# Editing a minibinder against a Clostridium hydrogenase maturation protease

The binder covers a surface of the Clostridium hydrogenase maturation protease that is built mostly from loops and the start of a helix. Acidic side chains lie there beside a patch of leucine, isoleucine and phenylalanine. The binder, a 92-residue miniprotein, meets this surface mainly with its second and third helices.

Target sequence: MRFKLIAIGNILMGDDGVALKIVDCIEERLKLSSFDLTCVKAETDFDFALDHIEDGDYVFILDSTSLGEYYGQITLLSLQDAKRYCDNVELIHNFSLISLINKADVNVNGTIIGIKIAKVSFDLELSEELKKKFNAICNEVYSIIESQCMRLGESYA

Starting binder: SEDDIPAMSPDEIEAFLNELKAIIAKYGPEVISGNLAQRVEDGTQFLAVIRADLASGSKEDKRKGEERREVLTKMAHRVRARILAPVDRYLN

Predicted structure:
Amino acid sequence: MRFKLIAIGNILMGDDGVALKIVDCIEERLKLSSFDLTCVKAETDFDFALDHIEDGDYVFILDSTSLGEYYGQITLLSLQDAKRYCDNVELIHNFSLISLINKADVNVNGTIIGIKIAKVSFDLELSEELKKKFNAICNEVYSIIESQCMRLGESYA
Amino acid sequence: SEDDIPAMSPDEIEAFLNELKAIIAKYGPEVISGNLAQRVEDGTQFLAVIRADLASGSKEDKRKGEERREVLTKMAHRVRARILAPVDRYLN
Repeated sequence: MRFKLIAIGNILMGDDGVALKIVDCIEERLKLSSFDLTCVKAETDFDFALDHIEDGDYVFILDSTSLGEYYGQITLLSLQDAKRYCDNVELIHNFSLISLINKADVNVNGTIIGIKIAKVSFDLELSEELKKKFNAICNEVYSIIESQCMRLGESYA
Repeated sequence: SEDDIPAMSPDEIEAFLNELKAIIAKYGPEVISGNLAQRVEDGTQFLAVIRADLASGSKEDKRKGEERREVLTKMAHRVRARILAPVDRYLN
């Protein structure tokens, strides 16, 4: 099974760049795995992200979110559930890529991995709140991806 | 190679951003993709931060300004590679 990890965010805007920093942290570990997984650092170029999505892919979309109760909390949402929330306009700022996937009629399944952020500002650095937890967040994101790839690969192997 | 990304001064980055603005104005969103208008706006605002940092009397602020300039330079080259180069090849 082909897996894609797509990181979305703005590296100029503090915590809004967290997904890109996470991929920088874990991509070499993911490449050492036995999975057919490609990392795509799309930033806010959603068309570039869509160009890497093919029929039959399983897609992890890593993004920042305001959802959650504490900074660095990881929220998982299936791509099917995200489609339902995409029809609820109040939540669509993080779902622009999902809207493009729906319009392109591409046959994919996936998981959205959202990281609760503390601060968006013109800054390259993460907030102190996220910096403290950054390594733990990276390890948890890696574990989520690895676990899902193992489960899906074993089911179809 | 992405490892050999040419440096850009603040004035060179500004010139590139102005080139992108002109392309957007001339061709519109139906020819241009990649969320370019918003990225140009964000880049322009970040360049003002870079200029303020580099103009500072503080050595620490100047160091931050250089780091920020390097990041924005890399982003500019990604825009050139991902948006401008493919469009040019398609039209020729």

Every structure and outcome here comes from prediction, and none has been measured. Each round makes an edit to the baseline, the best design so far, and is judged against it.

## Helix 3 and the target's acidic loops

Round 1 makes R68N, which is strongly disfavored by the calculation. In the baseline, binder Arg68 forms a salt bridge with target Asp123 and lies against target Leu124. Asparagine is short and neutral, so it probably cannot do either job well. The variant has no reliable pose from which to read new contacts.

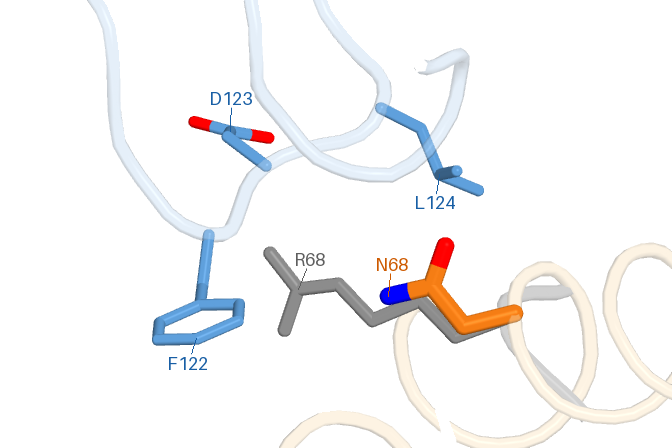
R68N near target Phe122, Asp123 and Leu124, with the variant laid onto the earlier pose, the old side chain gray, the new one orange and target residues blue. These views use one predicted model apiece and draw its polar contacts as dashes; the description keeps to bonds found in a majority of the models.

In round 2, R78F is predicted to be very harmful. Binder Arg78 pairs with target Glu43, and a phenyl ring offers that carboxylate neither a positive charge nor a hydrogen-bond donor. The lost pairing is a likely cause, although the variant's placement is too uncertain to confirm it.

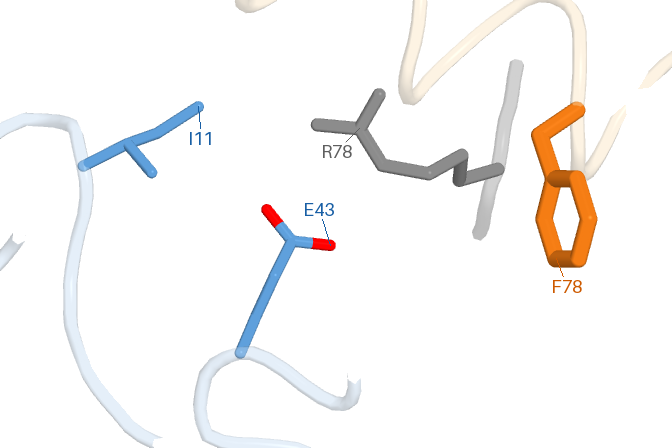
R78F near target Ile11 and Glu43, with the variant laid onto the earlier pose.

## Both helices across the site

The calculation disfavors Q45Y in round 3. Binder Gln45, on helix 2, rests against target Phe122. Tyrosine could in principle stack with that ring, but it is bulkier and less flexible than glutamine, and no dependable pose emerges to show such stacking.

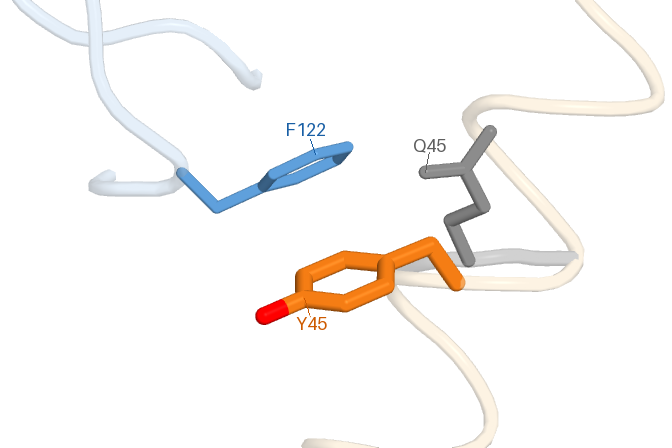
Q45Y beside target Phe122.

Round 4 tries R78N on helix 3, and it is predicted to be harmful. Asparagine can donate hydrogen bonds, but it lacks the charge and length with which binder Arg78 engages target Glu43. Polarity alone seems insufficient, though the binding mode is again unresolved.

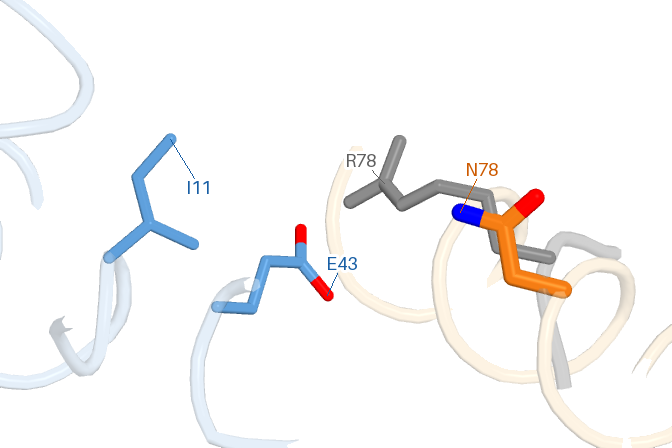
R78N with target Ile11 and Glu43.

I83K, in round 5, is disfavored by the calculation. Binder Ile83, on helix 3, only grazes target Asp45. A lysine near an aspartate looks reasonable, yet the variant cannot be placed with confidence. The contacts do not explain the result, though isoleucine may help support the binder's own fold.

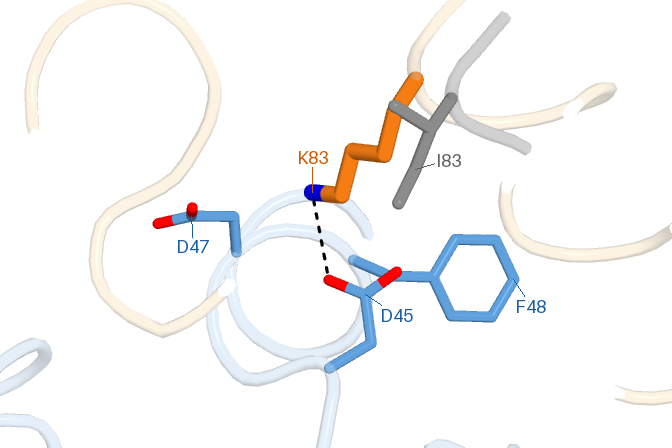
I83K near target Asp45, Asp47 and Phe48.

Round 6 brings D42Y, an edit predicted to be harmful. Binder Asp42, on helix 2, makes a hydrogen bond to target Asn10. Tyrosine replaces a compact acceptor with a large ring whose hydroxyl sits much farther out. That plausibly breaks the bond, but there is no trustworthy pose to check.

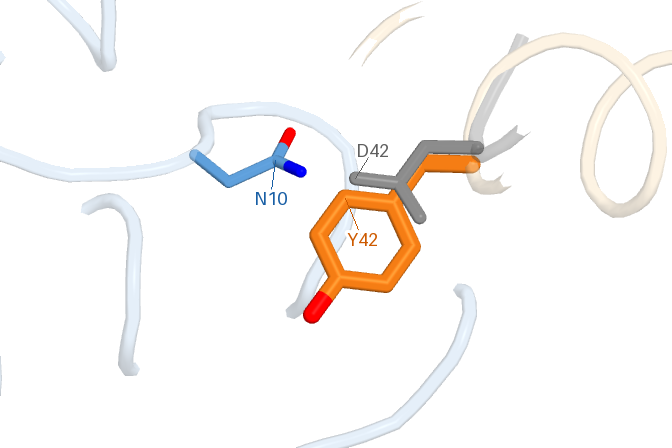
D42Y beside target Asn10.

In round 7 the calculation disfavors R68Y. Tyrosine might cover target Leu124 as binder Arg68 does, but it cannot form the salt bridge with target Asp123. With the pose unsettled, the evidence is indirect: both neutral replacements tried here fall short of arginine.

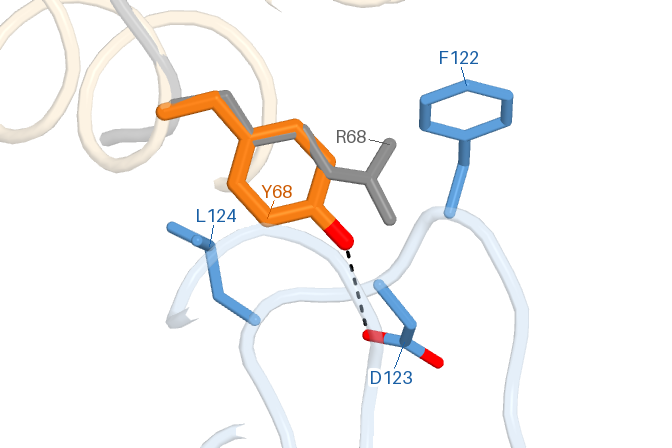
R68Y with target Phe122, Asp123 and Leu124.

## The far end of helix 3

Round 8 makes P86R, which is strongly favored by the calculation. Binder Pro86 has no lasting contact with the target, whereas Arg86 forms a salt bridge with Asp51 on the target's helix. Removing a proline may also make the binder's helix more regular.

The contacts shift elsewhere too. Binder Arg82 gains a hydrogen bond to the backbone of target Ala42 and settles against target Asp45. Binder Arg39 now lies along target Glu43 but loses its salt bridge with target Asp45, while binder Ser33 and Gly34 release target Asp47. The benefit may therefore reflect this reseating as well as the new charge pair. P86R is carried forward into the baseline.

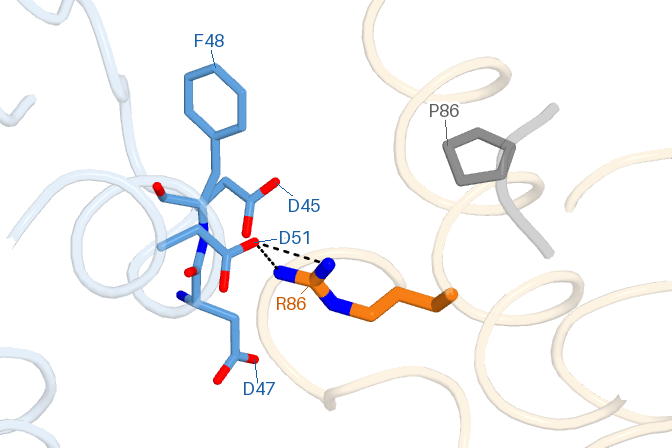
P86R with target Asp45, Asp47, Phe48 and Asp51, the old binder laid onto the new pose.

## The middle of helix 3

Round 9 repeats R78N on the new baseline, where it is predicted to be very harmful. Binder Arg78 bridges to target Glu43, while Asn78 keeps no consistent contact with the target. The salt bridge at binder position 86 apparently cannot stand in for this one.

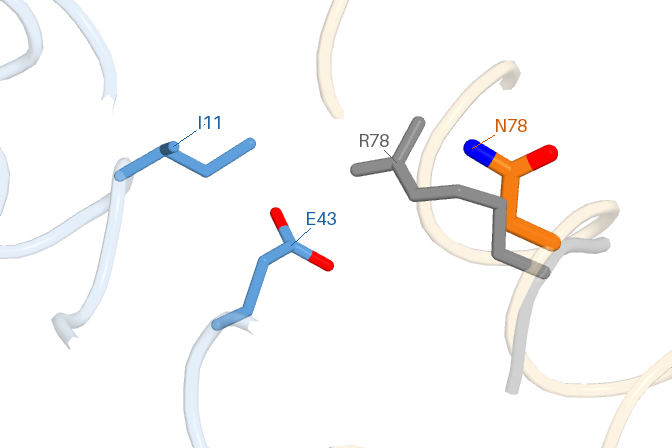
R78N in the P86R background, with target Ile11 and Glu43.

V71A is disfavored by the calculation in round 10. Binder Val71 sits against target Leu124, and Ala71 still touches it. Although the partner is the same, alanine has less nonpolar surface, so looser packing on the hydrophobic patch is a reasonable inference.

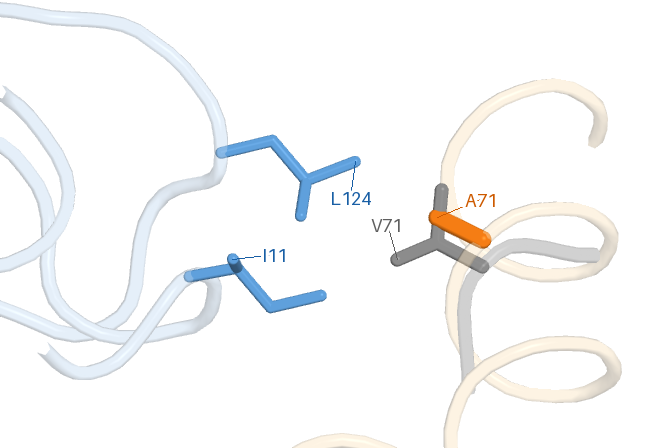
V71A near target Ile11 and Leu124.

Round 11 tests R78L, and the calculation strongly disfavors it. Binder Leu78 merely brushes target Glu43 where arginine forms a salt bridge. Binder Met75 also loses its hold on target Ile11 and Leu12, and a new salt bridge from binder Arg86 to target Asp45 does not compensate. Aromatic, polar and aliphatic replacements all do worse at position 78, which suggests a need for a long, positively charged side chain.

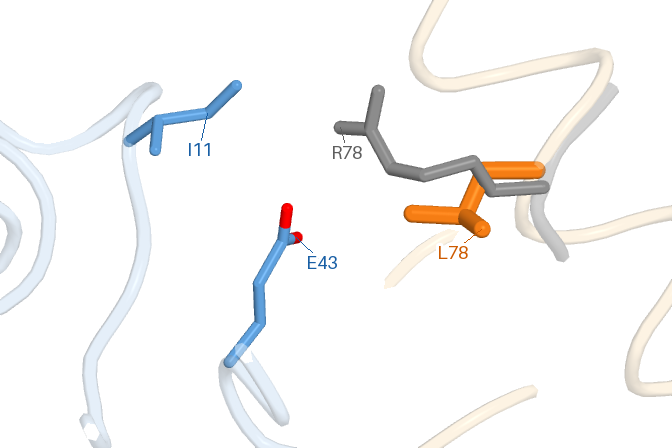
R78L with target Ile11 and Glu43.

In round 12, L72V is predicted to be harmful. Binder Leu72 makes no persistent target contact, and Val72 lightly touches target Leu12. Binder Phe46 also picks up target Asp123, and binder Val71 picks up target Ile11. These added contacts do not account for the outcome. Valine is smaller than leucine and less suited to helices, so the cost may lie within the binder.

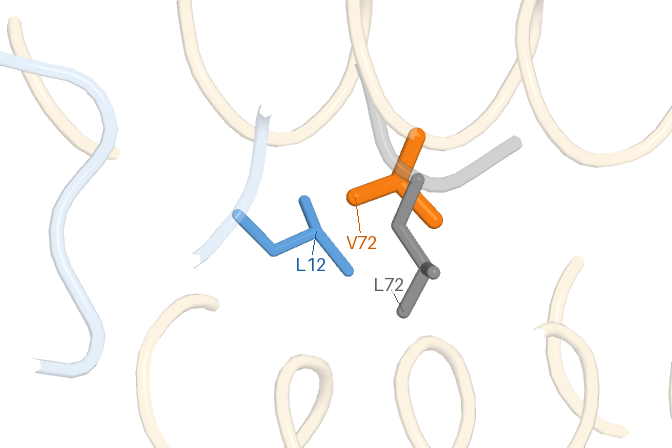
L72V near target Leu12.

## The rims of the site

The calculation disfavors R86A, the edit in round 13. The salt bridge from binder Arg86 to target Asp51 disappears, and Ala86 finds no stable partner. Alanine suits a helix well, so this result suggests that arginine contributes something beyond the removal of proline, most likely its charge pair.

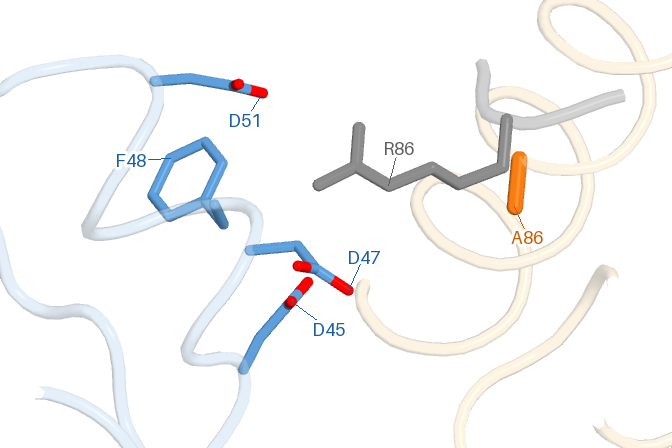
R86A with target Asp45, Asp47, Phe48 and Asp51.

Round 14 applies Q45Y to the current baseline, and it is predicted to be very harmful. Binder Tyr45 lies against target Phe122, just as Gln45 does. The contacts leave the penalty unexplained, although the larger ring may fit this rim poorly.

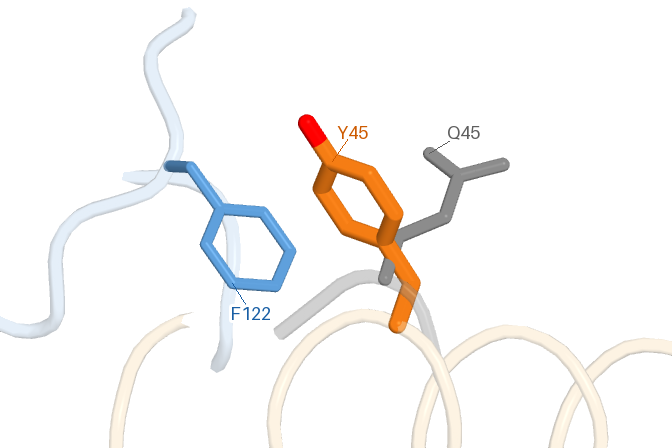
Q45Y in the P86R background, beside target Phe122.

Q45R follows in round 15 and is disfavored by the calculation. Binder Arg45 keeps glutamine's contact with target Phe122 but forms no salt bridge. Arginine and tyrosine are both larger than glutamine, so size is a possible common cause. An acidic target evidently does not reward positive charge at every position.

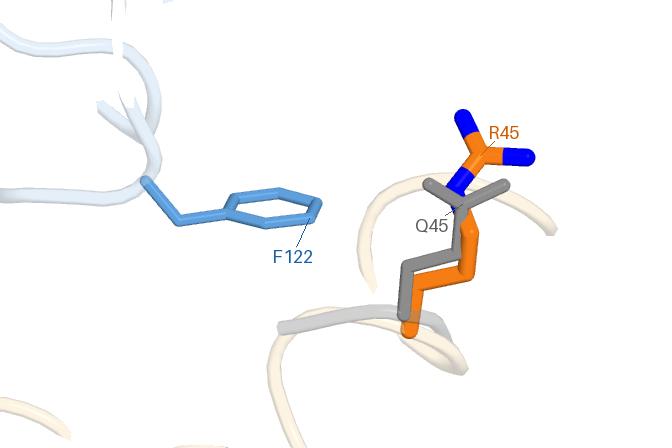
Q45R beside target Phe122.

## The acidic loops and the start of helix 2

Round 16 makes R39M, which is predicted to be helpful. Binder Arg39, on helix 2, lies along target Glu43 and forms a salt bridge with it. Met39 gives up that bridge and packs against both target Glu43 and Asp45. Binder Arg78 and Arg82 already pair with Glu43, so another arginine may be redundant or may crowd like charges together. Methionine offers a long, flexible, neutral side chain that can cover the carbon portions of the acidic residues. R39M joins P86R in the baseline.

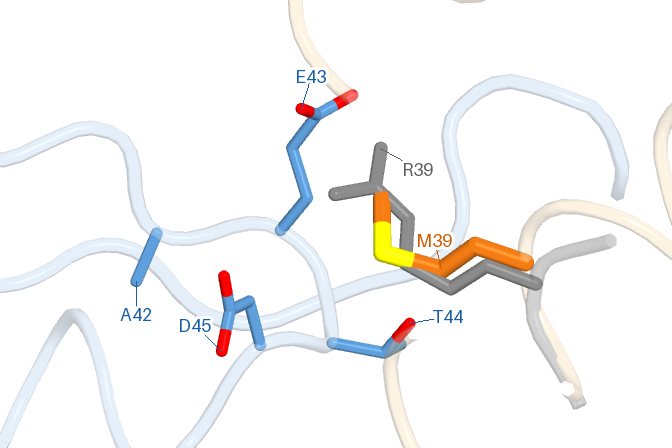
R39M with target Ala42, Glu43, Thr44 and Asp45.

In round 17, R68F is disfavored by the calculation. Binder Phe68 preserves arginine's packing against target Leu124 but loses the salt bridge with target Asp123. This separates the two jobs of Arg68 and points to its charge as important, in agreement with the asparagine and tyrosine variants.

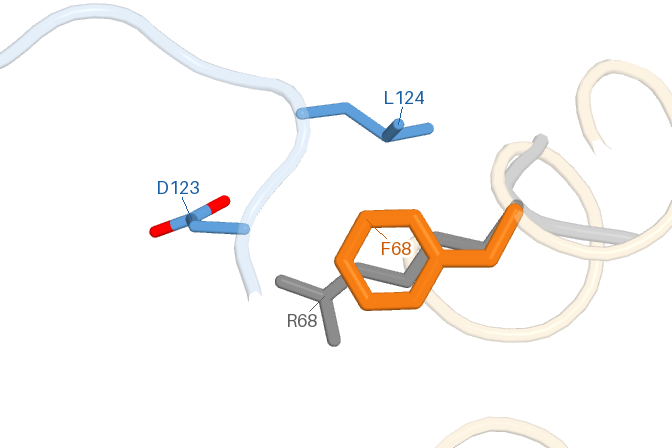
R68F with target Asp123 and Leu124.

Round 18 tries N35S, which is predicted to be harmless but brings no clear gain. Binder Asn35, at the start of helix 2, leans on target Phe46, whereas Ser35 only skims target Thr44, Asp45 and Phe46. Binder Met75 also loses its contact with target Ile11. The position seems to tolerate a smaller polar residue, and the baseline keeps Asn35.

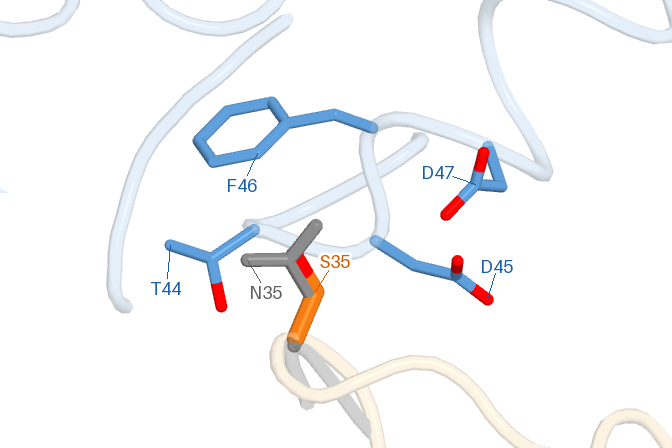
N35S near target Thr44, Asp45, Phe46 and Asp47.

## The whole interface

The best design is the starting binder with R39M/P86R. The calculation strongly favors it over the start and models its interface with confidence.

Final binder: SEDDIPAMSPDEIEAFLNELKAIIAKYGPEVISGNLAQMVEDGTQFLAVIRADLASGSKEDKRKGEERREVLTKMAHRVRARILARVDRYLN

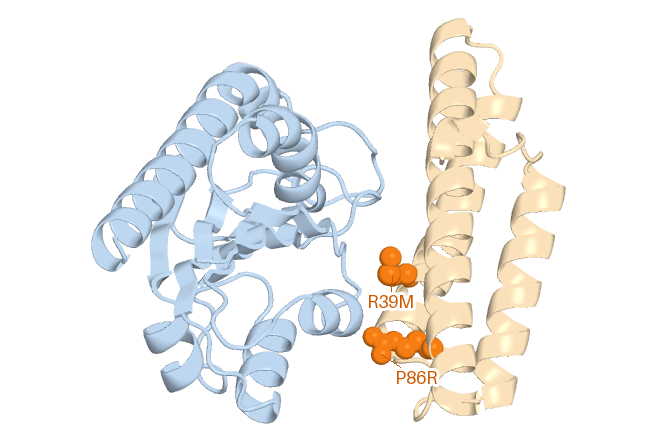
The final complex, with the target pale blue, the binder pale orange and the side chains that differ from the start shown as orange spheres.

## What this target wants from a binder

The predictions favor a row of arginines along helix 3, each within reach of an acidic partner. Binder Arg68 pairs with target Asp123, Arg78 with target Glu43 and Arg86 with target Asp51, and every replacement tried for these arginines is disfavored. Binder Arg82 reaches target Glu43, Asp45, Phe48 and the backbone of Lys41 and Ala42, while binder Arg89 also pairs with target Asp51. Neither is tested by an edit.

The modelled interface also needs nonpolar cover for the target's Ile11, Leu12, Phe122 and Leu124. Binder Phe46, Val71 and Met75 supply it, though only Val71 is tested. On helix 2, the predictions favor methionine over arginine at position 39, a compact hydrogen-bonding aspartate at 42 facing target Asn10, and glutamine at 45 against target Phe122. Position 35 accepts asparagine or serine.

The calculations argue against neutral residues at binder positions 68, 78 and 86, bulkier ones at 42 and 45, and smaller ones at 71 and 72. They also disfavor lysine at 83 and arginine at 45, so positive charge appears to pay only where it can meet a carboxylate that needs a partner. Binder Glu67 remains close to the like charge of target Glu125, a possible repulsion that these rounds leave untested.